# Editing a minibinder against a Chlamydiia rRNA methyltransferase

The target is 16S rRNA (cytosine(1402)-N(4))-methyltransferase from Chlamydiia.

Target sequence: MKHIPVMLSESLEIFKGQNLKTFFDGTLGAAGFAKALLEDHPEIETYVGCDRDEKALALARENLKGFEGKVTFVHANFSDLKEELKMRGIEKIDGFFLTWEYHRCS

Starting binder sequence: MKKYDFSFHFYGSIDVIDDKEFDDILKFIKELKKEIIKNKKPGEIAEYPFNKKSIRIKIKLKQ

Backbone model:
Amino acid sequence: MKHIPVMLSESLEIFKGQNLKTFFDGTLGAAGFAKALLEDHPEIETYVGCDRDEKALALARENLKGFEGKVTFVHANFSDLKEELKMRGIEKIDGFFLTWEYHRCS
Amino acid sequence: MKKYDFSFHFYGSIDVIDDKEFDDILKFIKELKKEIIKNKKPGEIAEYPFNKKSIRIKIKLKQ
């Protein structure tokens, strides 16, 4: 395996053993991580998934069928997280996950 | 040009109503981004304490 990929597996290990009732995912994508985390953590009652890309959210909705009662899909940047959570009456979160890309020049 | 993926994983109770706590976490993440780009190799997991909580970061080099 050349780079990659298994960030999913490593990310899941970080949260293992944690009690995650309310969780925030600021870069939901197609929800590969979200699906795996929801499967590993049946205690999750509220999963807020945020993405700026509407195409990603459409894929995420398909991938997370079966979890609709737990998942809220937010079309927004994670920088708006605080306002989005307050609007939804969420006063605390038990963890969050963010990814982003960086390009190094020269 | 090299591309890197960063994943921030935070666990611990965060009070969303406390604007200072949340803003401080976002500020801390921004500072860690600079340090990580400078100092960490792809595949490394680093843990940084923050107010009795932990932020764990995984860096992945995209090719």
């Amino acid at each position: 395996m050349k780079h990659i990929p298994v960030m999913l597996s490593e990310s899941l290990e970080i949260f293992k053993g944690q009690n995650l009732k309310t969780f925030f995912d600021g870069t939901l994508g197609a929800a590969g991580f979200a699906k795996a985390l929801l499967e590993d953590h049946p205690e999750i009652e509220t999963y807020v998934g945020c993405d700026r890309d509407e195409k990603a959210l459409a894929l995420a909705r398909e991938n997370l069928k079966g979890f609709e009662g737990k998942v809220t899909f937010v079309h927004a940047n994670f920088s708006d997280l605080k306002e989005e959570l307050k609007m939804r009456g969420i006063e605390k979160i038990d963890g969050f996950f963010l990814t982003w890309e960086y390009h190094r020049c020269s | 040009m090299k591309k890197y993926d960063f994943s921030f994983h935070f666990y611990g109770s965060i009070d969303v109503i406390d604007d200072k706590e949340f803003d401080d976490i976002l500020k801390f993440i921004k500072e860690l981004k600079k340090e990580i780009i400078k100092n960490k190799k792809p595949g490394e997991i680093a843990e940084y304490p923050f107010n009795k909580k932990s932020i764990r970061i995984k860096i992945k080099l995209k090719q």

All structures and outcomes here are computed predictions, and none has been tested by experiment.

## Design 1: F8->I/K33->M

Problem: Can F8->I/K33->M in the starting binder be regarded as beneficial for engaging the target?

Solution: Yes, it is predicted to be beneficial, and this becomes the working design. In the binder's first strand, I8 keeps the backbone hydrogen bond to target L98 and the contact with target W100. In the helix, K33 lies against W100, whereas M33 also reaches target Y102. Uncharged, flexible methionine plausibly suits these aromatic rings, though either edit could supply the gain.

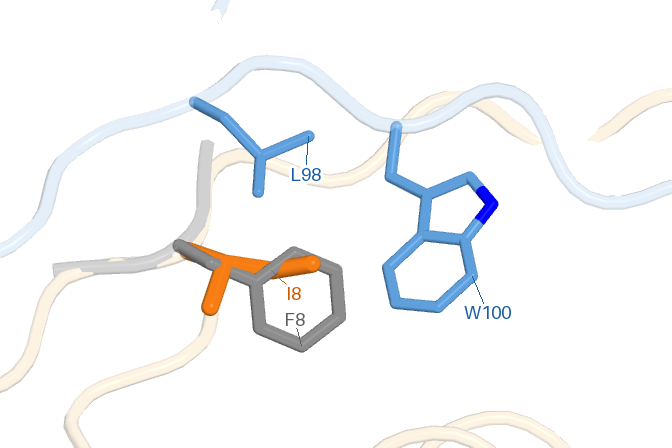
F8->I beside target L98 and W100, with the old side chain gray, the new one orange and target residues blue. Here and below, any dashes link polar atoms that lie close in one sampled model; the discussion ignores those that don't recur across predictions.

## Design 2: D15->Y/V16->F/L26->A

Problem: Would the D15->Y/V16->F/L26->A variant bind less well than the working design?

Solution: Yes, far less well by prediction, so it is set aside. No reliable binding pose emerges. In the working design, loop residue D15 hardly meets the target, V16 nestles among target L85, E91 and I93, and helix residue L26 rests on target W100. Phenylalanine may crowd the loop site, while alanine may be too short to cover the tryptophan.

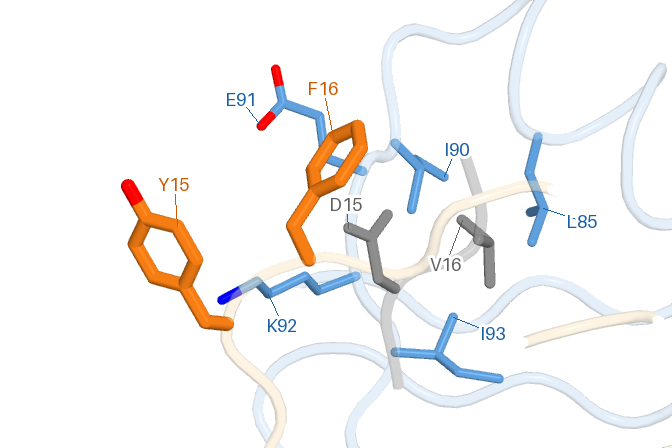
V16->F and D15->Y laid onto the earlier pose, near target L85 and I90 to I93.

## Design 3: F10->G/I14->L

Problem: What does F10->G/I14->L do to the binder's affinity?

Solution: It greatly raises the predicted affinity, and both edits enter the working design. Strand residue G10 gives up side-chain contact with target F96 but retains the backbone hydrogen bond. Binder helix residues I25 and I29 now reach F96, suggesting that removing the ring lets the helix close in. In the loop, L14 holds target I93 much as isoleucine does, and its share of the gain is unknown.

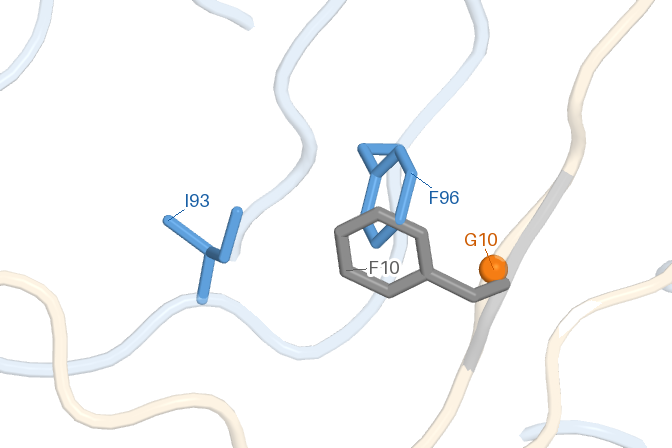
F10->G with target I93 and F96.

## Design 4: F6->M/L14->Y/K58->Q

Problem: Is it true that F6->M/L14->Y/K58->Q would leave binding unaffected?

Solution: No, predicted binding drops sharply, with no dependable pose, and the working design stays. The edits replace a strand ring lying on target Y102, a loop leucine against target I93, and a third-strand lysine against target I14. Lost aromatic packing at position 6 or excess bulk at position 14 could be responsible.

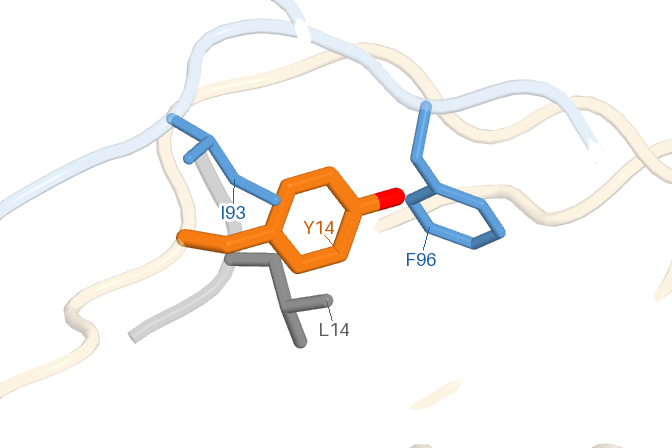
L14->Y with target I93 and F96.

## Design 5: F22->H/I25->M/K62->R

Problem: My colleague thinks the F22->H/I25->M/K62->R variant binds more poorly than the working design. Is that true?

Solution: The prediction agrees: binding is much poorer, and the edits are dropped. In the helix, F22 touches target L81 and K82, but the more polar H22 keeps only K82. M25 loses its hold on target F96, as does binder I29. In the third strand, R62 trades contact with target M7 for a salt bridge to target E101, which apparently cannot offset the thinner hydrophobic packing.

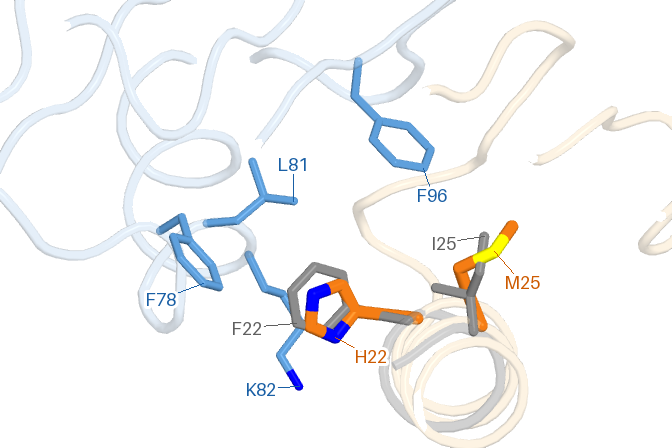
F22->H and I25->M among target F78, L81, K82 and F96.

## Design 6: I8->F/S13->I/I17->K

Problem: Can you tell me whether I8->F/S13->I/I17->K damages the interface?

Solution: Yes, predicted binding suffers badly, no convincing pose is found, and the variant is discarded. In the working design, I8 fits against target L98 and W100. In the loop, S13 only grazes the target and I17 leans on target E91. The starting binder accommodates F8, so any crowding by that ring would depend on other edits, and the loop changes may matter as much.

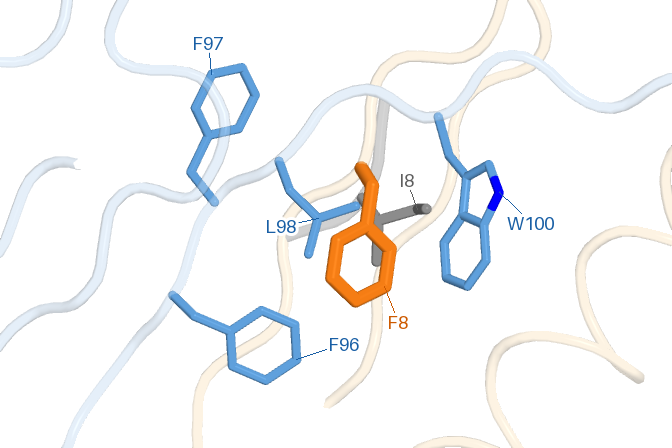
I8->F laid onto the earlier pose, beside target F96, F97, L98 and W100.

## Design 7: I8->P/L26->I

Problem: Can I8->P/L26->I be regarded as beneficial?

Solution: No, it is predicted to be highly detrimental, without a trustworthy pose, and is not kept. Binder I8 pairs its backbone with target L98. Proline lacks an amide hydrogen and bends strands, so it probably disrupts this pairing. Branching closer to the backbone at helix position 26 may also disturb packing on target W100.

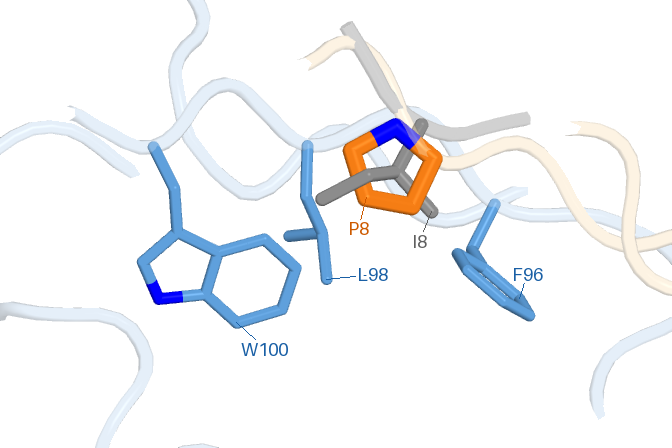
I8->P with target F96, L98 and W100.

## Design 8: M1->G/I25->Y

Problem: Would the M1->G/I25->Y variant bind less well than the working design?

Solution: Yes, modelled binding is far weaker, so neither edit stays. At the binder's tip, M1 lies against target H103 and C105, whereas G1 merely brushes target R104 and S106. Y25 still touches target F96, but binder K34 loses target Y102. Lost packing at the tip or a helix nudged by the larger tyrosine could explain the decline.

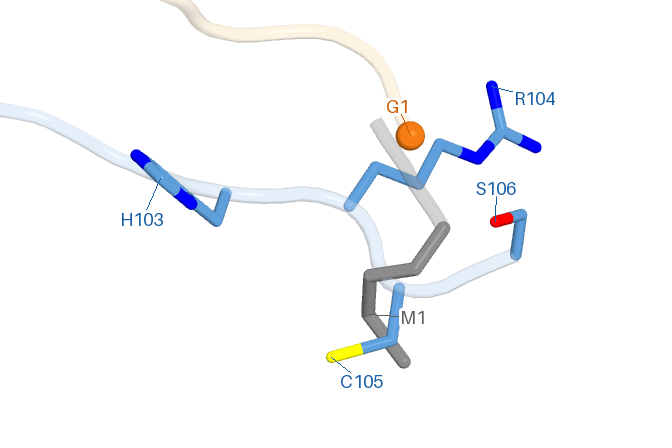
M1->G beside target H103, R104, C105 and S106.

## Design 9: K2->G/Y4->I/V16->L

Problem: What does K2->G/Y4->I/V16->L do to affinity?

Solution: It lowers predicted affinity steeply, leaving the working design unchanged. All the edited positions keep their backbone hydrogen bonds, but strand residue I4 lacks the tyrosine's packing on target Y102, and loop residue L16 no longer touches target I90. Binder I25 and I29 also leave target F96. Backbone pairing alone seems insufficient when side-chain packing loosens.

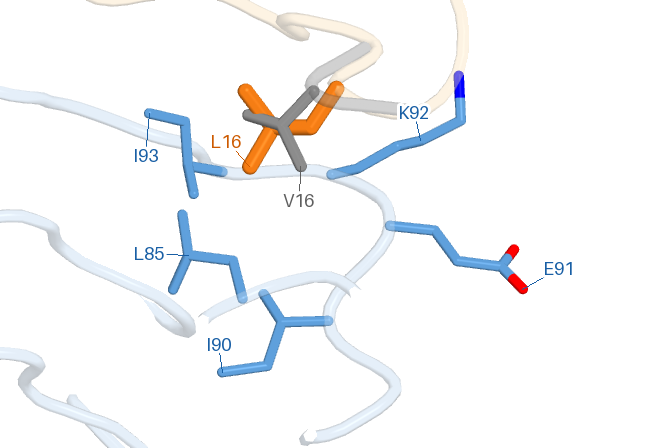
V16->L near target L85 and I90 to I93.

## Design 10: Y4->I/L26->Q

Problem: Is it true that Y4->I/L26->Q would leave binding unaffected?

Solution: No, computed binding falls a long way, and the edits are rejected. I4 keeps its backbone bond but loses side-chain contact with target Y102 and R104. Polar Q26 touches target F78 instead of W100, and binder I25 slips off target F96. Both designs containing I4 fare badly, which suggests a ring is useful there, although neither isolates the edit.

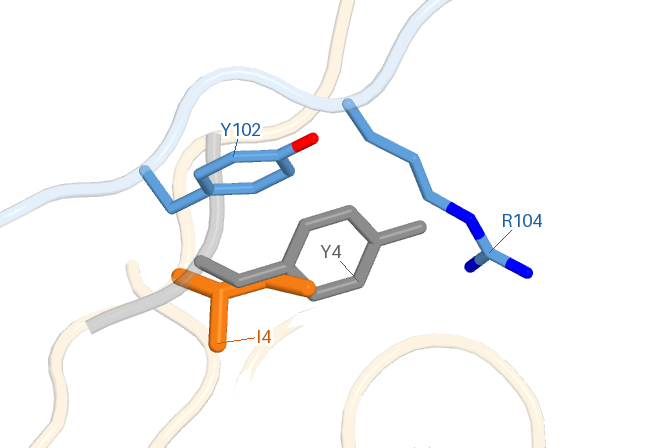
Y4->I with target Y102 and R104.

## Design 11: S7->H/G12->P/F22->A

Problem: Is my colleague correct that the S7->H/G12->P/F22->A variant binds more poorly?

Solution: Yes, much more poorly in the prediction, which gives no credible pose, so the working design stands. Strand residue G12 hydrogen-bonds to the backbone of target D94, an arrangement proline may prevent. A22 removes the ring that covers target L81. S7 scarcely touches the target, and the effect of histidine there is unclear.

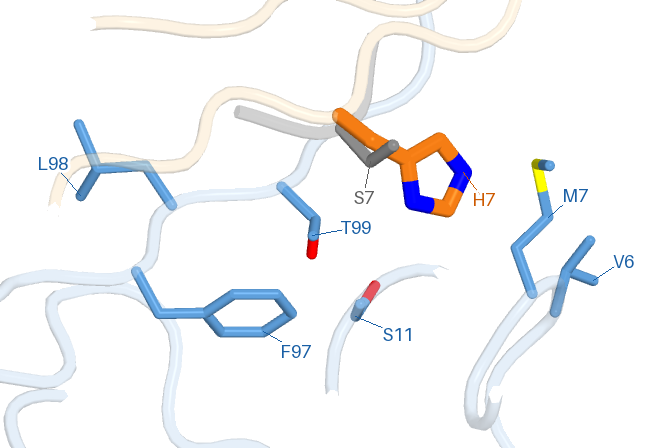
S7->H near target V6, M7, S11 and F97 to T99.

## Design 12: S7->E/S13->T/K58->L

Problem: Could you say whether S7->E/S13->T/K58->L damages the interface?

Solution: No, it is predicted to benefit binding, and this becomes the working design. Both serines make only glancing contact. The longer E7 reaches target M7 and F97, despite the like charge of target E10 nearby, while T13 touches target K92 and hydrogen-bonds to target D94. L58 keeps the lysine's contact with target I14, plausibly as a better hydrophobic match. The credit is not separable.

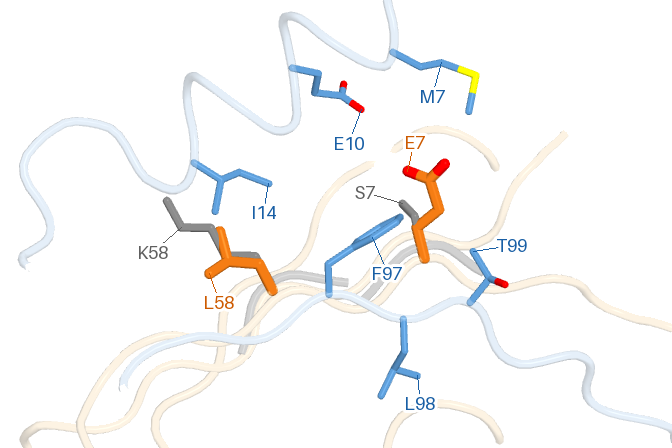
S7->E and K58->L with target M7, E10, I14 and F97 to T99.

## Design 13: D5->Y/V16->T/D19->T

Problem: Can D5->Y/V16->T/D19->T be regarded as beneficial?

Solution: Yes, the prediction improves, and all three edits are carried forward. Strand residue Y5 packs against target E101, removing a likely repulsion between acids, and binder K3 gains a salt bridge to E101.

The loop also rearranges. D19 forms salt bridges with target K82 and K86, whereas T19 takes over the site V16 occupies in the previous working design, against target L85, E91 and I93. It hydrogen-bonds to the backbone of target I90 and E91, a role suited to a small side chain bearing a hydroxyl. T16 now touches target K92, binder I17 pairs with target I93, and binder T13 loses its new contacts.

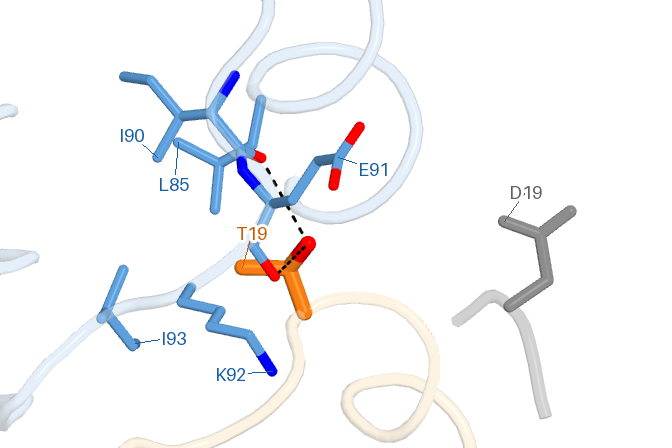
D19->T near target L85 and I90 to I93, with the old binder laid onto the new pose.

## Design 14: K2->E/Y11->M/I29->M

Problem: Would the K2->E/Y11->M/I29->M variant bind less well than the working design?

Solution: Yes, it is expected to bind far less well and is not adopted. Strand residue Y11 covers target I14, F15 and Q18, but M11 only skims the surface, and binder G12 loses its backbone bond to target D94. E2 and M29 preserve their predecessors' contacts, so the missing broad ring is the likeliest cause.

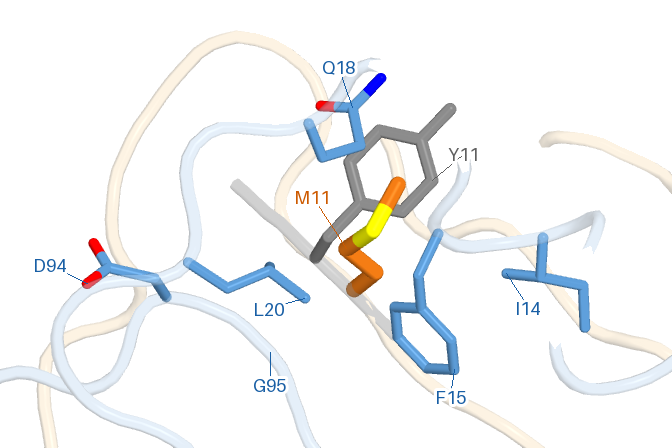
Y11->M among target I14, F15, Q18, L20, D94 and G95.

## Design 15: F6->V/L26->E

Problem: What does F6->V/L26->E do to affinity?

Solution: It lowers modelled affinity greatly, so the working design is retained. V6 keeps its backbone pairing but touches target W100 instead of Y102. L26 packs against target F78 and W100, whereas E26 finds no stable contact, probably because a charge is ill suited to that aromatic patch. Binder T19 also loses part of its grip.

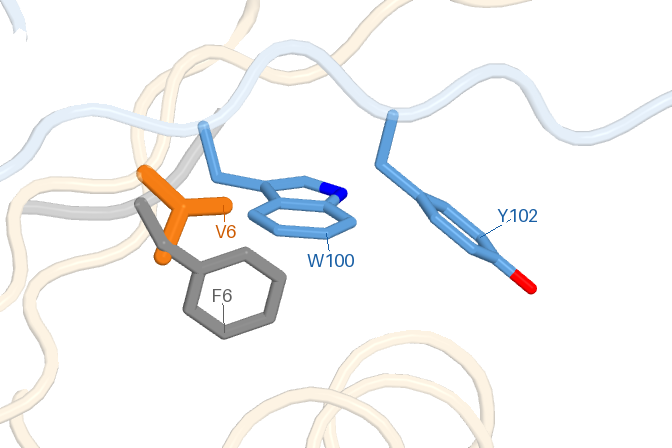
F6->V with target W100 and Y102.

## Design 16: Y5->R/T19->V

Problem: Is it true that Y5->R/T19->V would leave binding unaffected?

Solution: Yes, predicted binding is essentially unaffected, and the working design stays. R5 forms a salt bridge to target E101 while binder K3 loses its own. V19, similar in shape to threonine, occupies much the same site and keeps the backbone pairing with target E91, without the hydroxyl's bonds. These exchanges may be minor or may cancel.

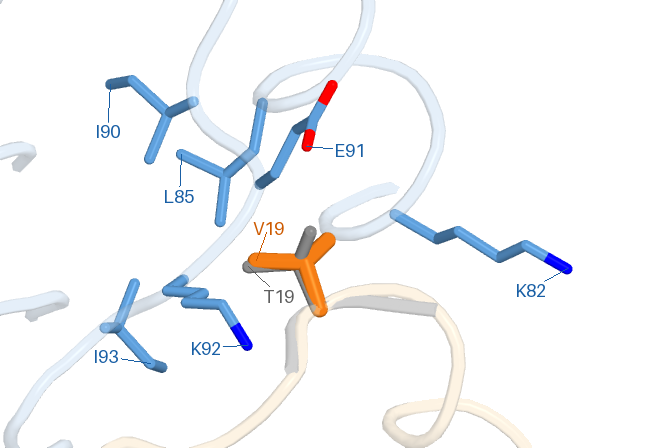
T19->V near target K82, L85 and I90 to I93.

## What this target wants from a binder

The best binder overall is design 13, which includes the edits from designs 1, 3 and 12 and is predicted to bind far better than the start.

Final binder sequence: MKKYYFEIHGYGTLDTIDTKEFDDILKFIKELMKEIIKNKKPGEIAEYPFNKKSIRILIKLKQ

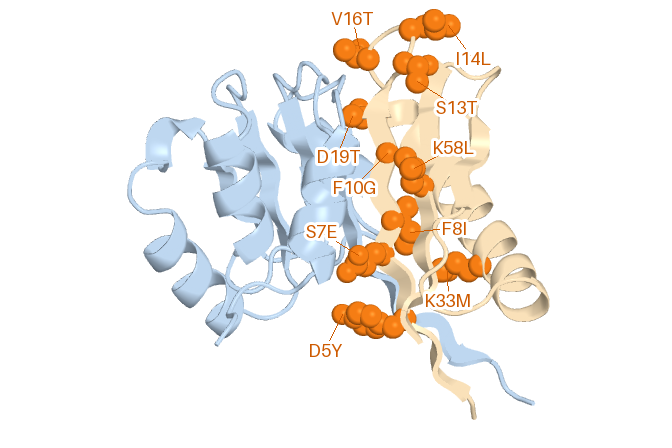
The whole final complex, with the target pale blue, the binder pale orange and side chains that differ from the start as orange spheres.

The predictions favor a binder strand whose even positions from 2 to 12 pair with the target backbone from R104 to D94. They favor aromatic Y4 and F6 against target Y102, I8 against target L98 and W100, and Y11 over target I14 and F15. Glycine at position 10 appears to leave room for the helix.

That helix does best with hydrophobic F22, I25, L26, I29 and M33 covering target F78, L81, F96, W100 and Y102. Near target L85 and E91, a small branched residue at position 19, threonine or valine, fits. Beside target E101, tyrosine or arginine at position 5 appears preferable to an acid.

Because edits come in groups, these preferences remain inferences. The predictions argue against proline in the pairing strand, removing the rings at positions 4, 6, 11 and 22, added bulk at loop positions 14 and 16, and polar or charged residues on the helix's hydrophobic face.